# Antibody design against a nitrite reductase small subunit

The target was the small subunit of nitrite reductase (NADH) from Actinomycetes.

Target sequence: MTVLNDVQVWTTACAYDRLIPGRGVGVLLDDGTQAALFRLDDGSVHAVGNIDPFSGAAVLSRGIVGDRGGRATVQSPLLKQAFALDDGSCLDDPRVSVPVYQVRVTPEGEIQIAA

Starting Fv, numbered sequentially along each chain: VH: QVQLVQSGAEVKKPGSSVKVSCKASGGIISRFAISWVRQAPGQGLEWMGWILQILDATNYAQKFQGRVIITADESSNTAYMELNSLKSEDTAVYYCAKAKDREDDGDYSVPGEPLDIWGQGTMVTVSS VL: DIVLTQTPLSLPVSLGDQASISCRSSQSIVFSNGDTLLHWYLQKPGQSPKLLIYKVSNRFSGVPDRFSGSGSGTDFTLKISRVEAEDLGVYFCSQISPKLELTFGAGTKLELK

Folding the sequences together gives this model.
Amino acid sequence: MTVLNDVQVWTTACAYDRLIPGRGVGVLLDDGTQAALFRLDDGSVHAVGNIDPFSGAAVLSRGIVGDRGGRATVQSPLLKQAFALDDGSCLDDPRVSVPVYQVRVTPEGEIQIAA
Amino acid sequence: QVQLVQSGAEVKKPGSSVKVSCKASGGIISRFAISWVRQAPGQGLEWMGWILQILDATNYAQKFQGRVIITADESSNTAYMELNSLKSEDTAVYYCAKAKDREDDGDYSVPGEPLDIWGQGTMVTVSS
Amino acid sequence: DIVLTQTPLSLPVSLGDQASISCRSSQSIVFSNGDTLLHWYLQKPGQSPKLLIYKVSNRFSGVPDRFSGSGSGTDFTLKISRVEAEDLGVYFCSQISPKLELTFGAGTKLELK
């Protein structure tokens, strides 16, 4: 028996094979949250908030995927601030972060994101 | 060569609205970060906001938040600035200006770059 | 809010003089990656502003080498080594913040004595 009744809403984003490595897509979650979903060259998938906290614009899915100090990042397309995909921290300002969302790939090959 | 041509001068009453157009040639307006900047007679430059349509991004100066609406129409290659609830203090020349192309050869200009192409300006006079 | 303070507001010169214009920001405008988005514009009478110097010290295309920019942190300077008649007008500094908000200085009018 589960110790907790934890209601977690999973949104189906897209098929894994449709996500281009090194590129992102915007995903609207069921609660209205905008996520940015990325597939990396190693095959891993990551989801962060789509809102650039500096400008307030929902643009991070259009950012440049990269690496800084061995951490995978997305760089905002506006002023190039980098956010670590593992914890959402801004590498250019330690007081700023974006939310990170859980992701999974179903046995049917679909990517799902939980808010 | 990119050019920005603005709509003609307007005379408005207090409490009304104005919508100034900014038509681009030699480039695609949706790929430019377009700022709107005004200059009251004998005064300096005042930034009102910018739009970068290809990223669906806008930003407004706090002073104008709630009164200004900046839009762009890719089919007519034209940006617009609408200023509502006009006051006599809004009498100014209104400029549109394009951010410089990025040196890393991006597909669009971004608001972090300086303003390299300016429209000719549009005089808006608000008088009772 | 970042405020840019230009001094002087009026700079009377003779042709051939060296001119120096100051722009001071109310707080540091240097980004953590070292970029400083401080720019200079010239507005001649009856004309739109024109870009002169961008990112502190880079001359825009077609700007003569008698124009130079320098500075860091909060203090920035535009210098003209030998003023020519075509240099007369109002000079504005501007900055772009990390939140992508632009501000301008009040301007410095370069005019003949």

All structures and outcomes here were computed, and none was tested by experiment.

## CDR-L1 and CDR-L3

The call for light-chain S32R with L37H was that predicted binding went down. S32 had hydrogen-bonded to the backbone of target D92, and L37 had grazed target L79. The mutant could not be placed reliably, so the starting design remained the parent sequence, the best so far.

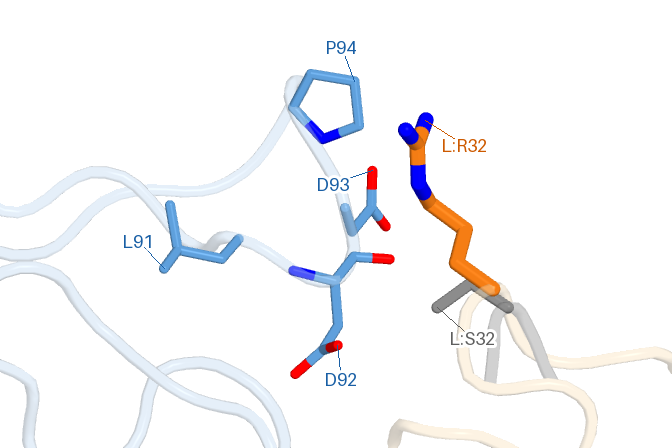
Light-chain S32R near target D92 and D93, with the old side chain gray, the new one orange and target residues blue. Throughout, dashed lines are the polar contacts of just the one model drawn; some don't hold up in repeat predictions, and the text doesn't count them.

After light-chain K99P, the binder was predicted to bind tighter, and this became the parent sequence. Lysine had only brushed target F54 and S55, whereas proline rested against S55. Hydrogen bonds appeared from light-chain L100 to target F54, heavy-chain L55 to target R62 and heavy-chain Y108 to target P77, although heavy-chain P111 eased off target L78. Proline may have stiffened CDR-L3 in a suitable shape.

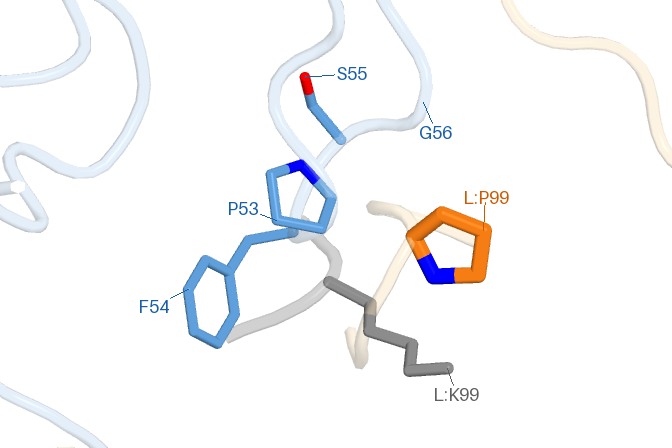
Light-chain K99P beside target F54 and S55.

## Around target R62, P77 and L78

For heavy-chain L55W with Y108I, predicted affinity fell sharply. L55 had lain against target R62, P77 and L78, and Y108 had hydrogen-bonded to the P77 backbone. No dependable binding mode emerged. Tryptophan may have been too bulky, and isoleucine lacks the tyrosine hydroxyl.

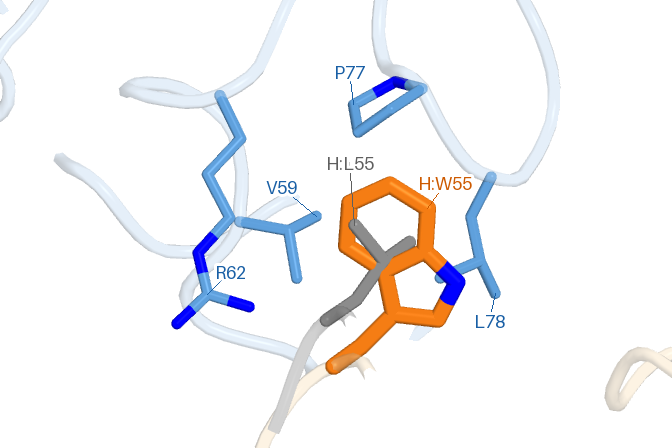
Heavy-chain L55W among target R62, P77 and L78.

The call for heavy-chain L55R with D104G was a steep drop in predicted binding, again without a credible placement. Arginine would bring positive charge toward target R62, while glycine removed the salt bridge between D104 and target K80. Either could have been costly.

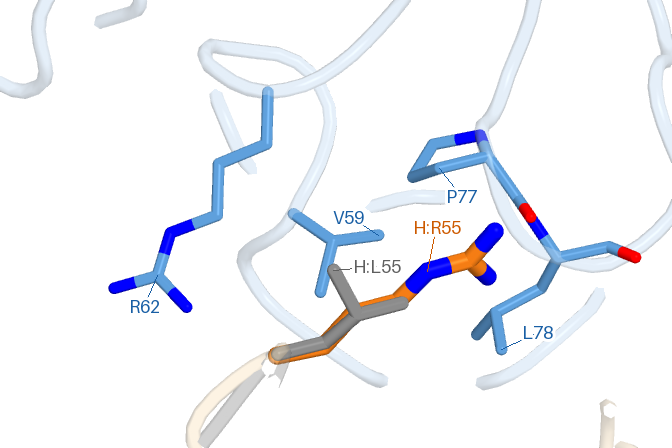
Heavy-chain L55R, laid onto the parent's pose, near target R62, P77 and L78.

After heavy-chain V110F, the binder was expected to bind far more loosely. Valine had nestled against target L78, and the mutant found no convincing fit. Because this mutation stood alone and kept the side chain hydrophobic, the ring's size or shape was the likely problem.

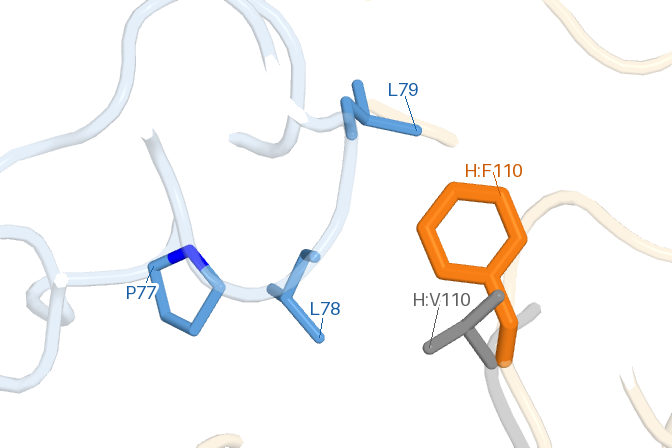
Heavy-chain V110F beside target P77, L78 and L79.

## Around target F54, L79 and D93

For heavy-chain P111D with light-chain P98V, modelled affinity fell a long way, and the arrangement of the complex became uncertain. P111 had skimmed target L78, a poor neighbor for a carboxylate, and P98 had leaned on target F54. Losing both prolines may also have loosened the loops.

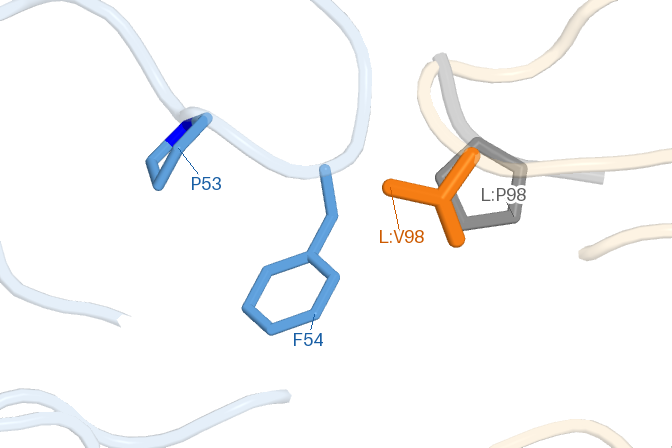
Light-chain P98V next to target P53 and F54.

The call for light-chain F31N was that predicted binding stayed about flat, and the parent sequence was kept. Phenylalanine had pressed on target L79, while asparagine made no lasting contact. The hydrogen bond from light-chain S32 to target D92 also disappeared, suggesting that neither interaction was essential.

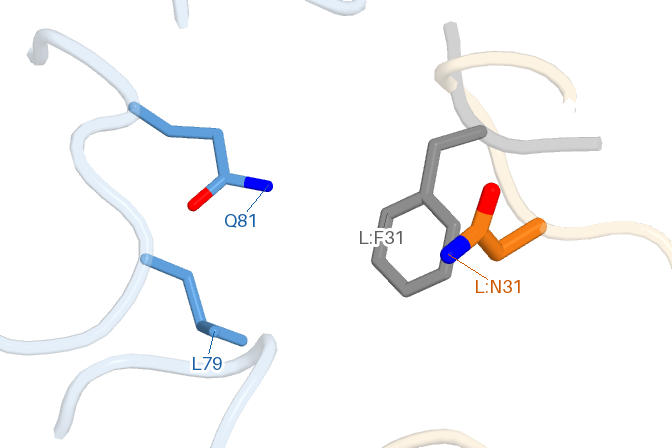
Light-chain F31N near target L79 and Q81.

After light-chain S32D with P98N, the binder was predicted to bind much more weakly and could not be positioned with confidence. S32 had touched target D93 and bonded to the D92 backbone, so aspartate there risked repulsion. Asparagine also replaced the proline that had met target F54.

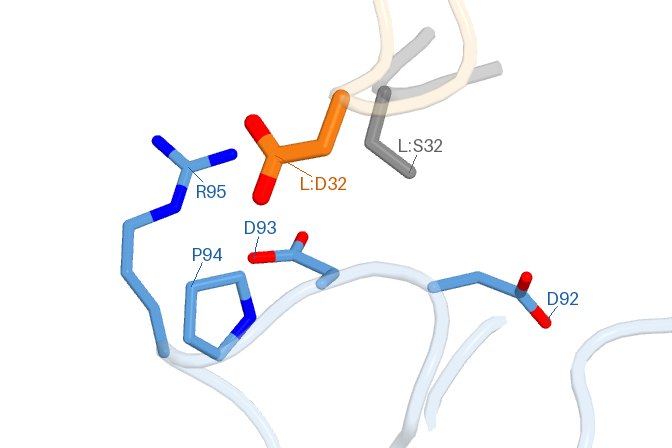
Light-chain S32D beside target D92, D93 and R95.

## The heavy-chain periphery

For heavy-chain F32L with T58Y, predicted affinity rose, and both mutations entered the parent sequence. Position 32 had no stable target contact before or after. Y58 just reached target A57, which threonine had not, and light-chain S32 lost its bond to target D92. These contacts did not explain the gain.

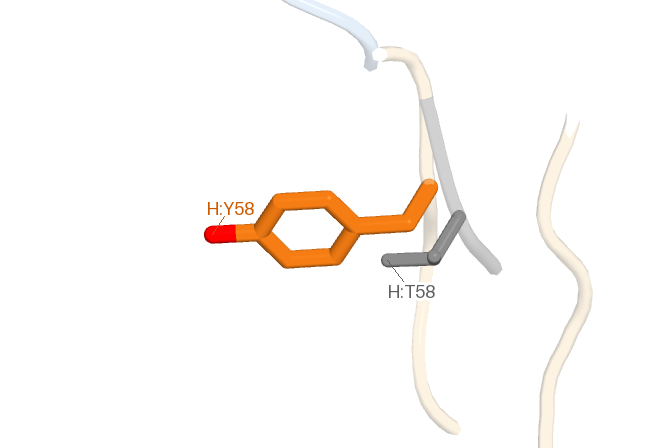
Heavy-chain T58Y, with no target residue close enough to draw.

## The two flanks of the interface

The call for heavy-chain D107Y with light-chain P98E was weaker predicted binding. Neither residue at 107 engaged the target consistently. Glutamate kept the contact that proline had made with target F54 but put negative charge near target D93, a plausible source of the loss.

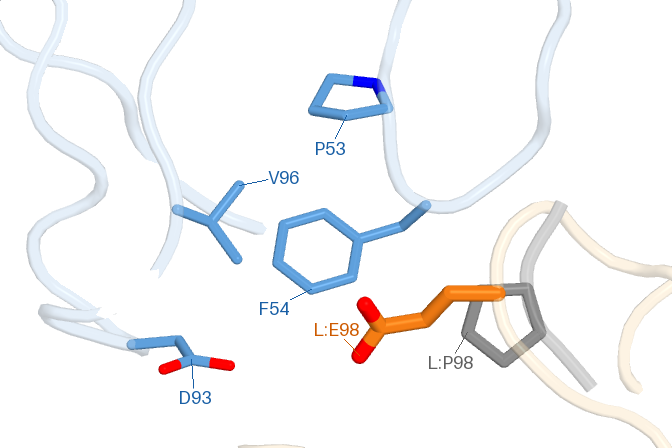
Light-chain P98E near target F54 and D93.

After heavy-chain L55V with light-chain F31Y, the binder was expected to bind more loosely. The shorter valine kept leucine's backbone hydrogen bond and contact with target R62 but no longer reached P77 or L78. Y31 retained target L79 and added contact with F54, including a hydrogen bond to its backbone. The lost hydrophobic contact may have outweighed that addition.

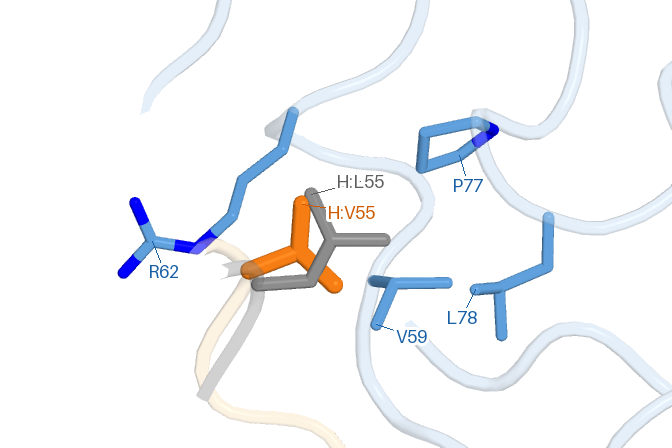
Heavy-chain L55V among target R62, P77 and L78.

## CDR-L3 and its neighbors

For heavy-chain L52M with light-chain L100Y, computed affinity fell steeply, with no trustworthy placement. L52 had only grazed target L78, but L100 had sat against target S55 and L79 and shared a backbone hydrogen bond with F54. Crowding by tyrosine was a reasonable suspect, though it was not tried alone.

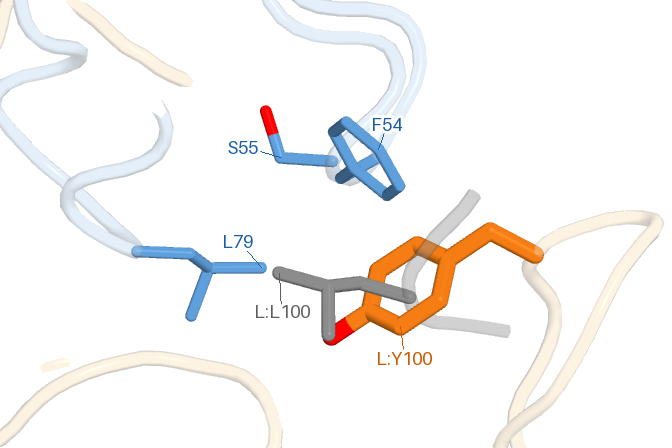
Light-chain L100Y, laid onto the parent's pose, near target F54, S55 and L79.

The call for light-chain I96G with E101Q was stronger predicted binding, and the pair joined the parent sequence. Neither position held a target contact before or after. Light-chain P99 even lost its contact with target S55, and L100 its bond to F54. Altered loop shape or charge might have helped, but the contacts offered no explanation.

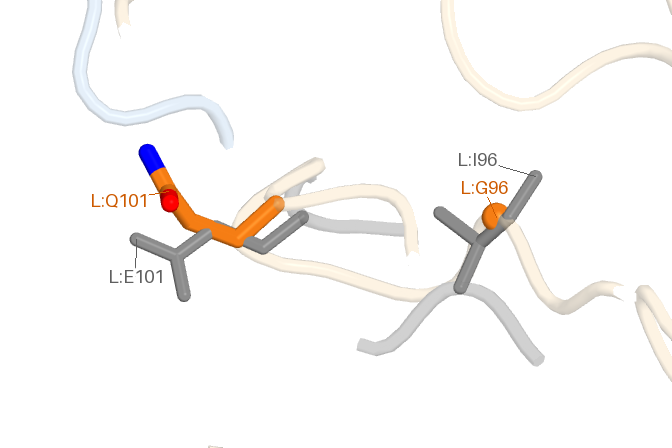
Light-chain I96G and E101Q, with no target residue close enough to draw.

## CDR-H3 at target L78 to K80

After heavy-chain D101E with G112L, the binder was predicted to bind about as before, so the parent sequence stood. Position 101 remained out of steady contact. Leucine reached target L79, which glycine had not, and heavy-chain N59 met target G56, without a clear net benefit.

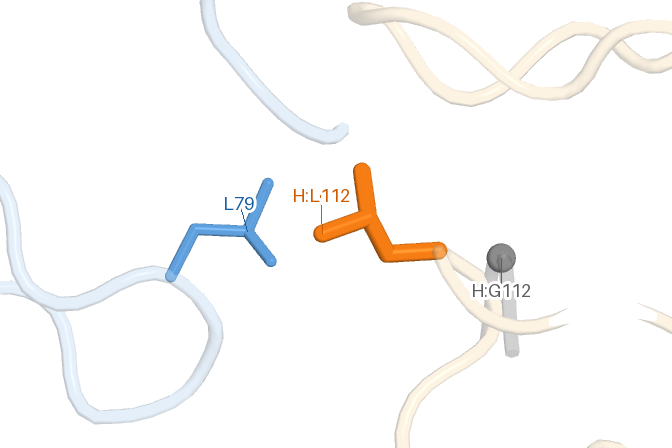
Heavy-chain G112L beside target L79.

For heavy-chain G112L with light-chain L37Y, predicted affinity rose, and both were carried forward. L112 again met target L79, and heavy-chain W50 settled against target S55 and L78. Light-chain position 37 made no lasting contact as either residue. Since G112L had brought no gain alongside D101E, Y37 may have helped indirectly, perhaps by supporting neighboring loops.

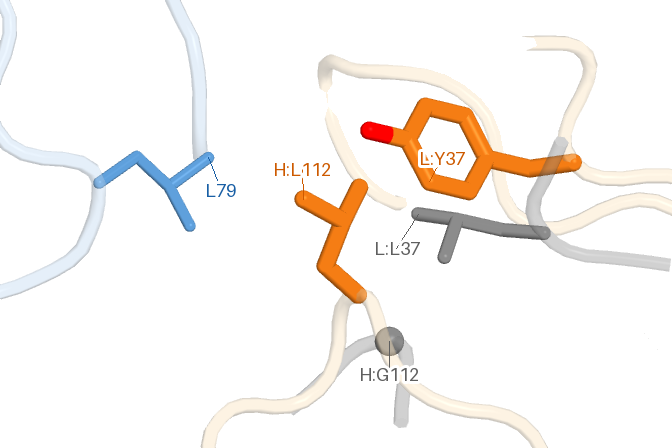
Heavy-chain G112L and light-chain L37Y, shown with target L79.

The call for heavy-chain R102A with V110N was a large fall in predicted binding. Alanine removed a positive charge near target K80, which might have been expected to help. However, the polar N110 kept only L79 of valine's contacts with target L78 and L79, and heavy-chain W50 slipped off target S55. The loss of valine seemed the likelier cause, though the pair was not separated.

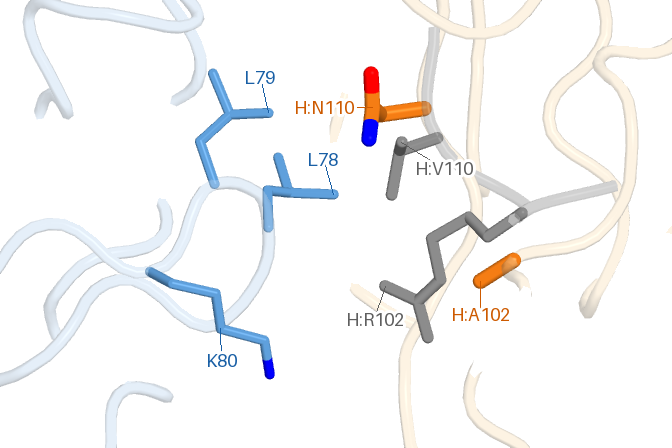
Heavy-chain V110N and R102A near target L78, L79 and K80.

## The overall best and what the target favors

The best design carried heavy-chain F32L, T58Y and G112L with light-chain L37Y, I96G, K99P and E101Q. Its predicted binding was far better than that of the starting design, with moderate confidence in the interface.

Final sequence: VH: QVQLVQSGAEVKKPGSSVKVSCKASGGIISRLAISWVRQAPGQGLEWMGWILQILDAYNYAQKFQGRVIITADESSNTAYMELNSLKSEDTAVYYCAKAKDREDDGDYSVPLEPLDIWGQGTMVTVSS VL: DIVLTQTPLSLPVSLGDQASISCRSSQSIVFSNGDTYLHWYLQKPGQSPKLLIYKVSNRFSGVPDRFSGSGSGTDFTLKISRVEAEDLGVYFCSQGSPPLQLTFGAGTKLELK

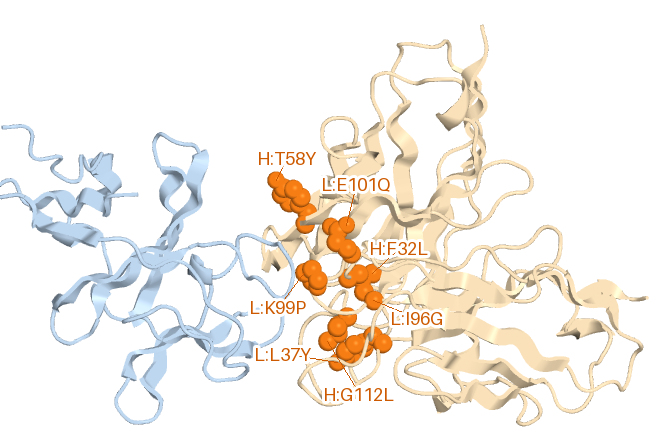
The whole final complex, with the target pale blue, the binder pale orange and side chains that differ from the start as orange spheres.

The predictions favored aliphatic side chains over target P77, L78 and L79: leucine at heavy-chain 55 and 112 and light-chain 100, with valine and proline at heavy-chain 110 and 111. Heavy-chain W50 bridged this patch and target S55. At target F54 and S55, they favored prolines at light-chain 98 and 99. Light-chain F31 also met F54, although its ring had proved dispensable in an earlier parent.

Polar contacts completed the modelled interface. Heavy-chain D56 formed a salt bridge with target R62, while heavy-chain Y108 and N59 bonded to the backbones of target P77 and S55.

The clearest predicted liability was phenylalanine at heavy-chain 110. Paired mutations argued more tentatively against aromatics at heavy-chain 55 or light-chain 100, a shorter side chain at heavy-chain 55, polar residues facing target L78, replacing light-chain P98, acids near target D92 and D93, and positive charge near target R62.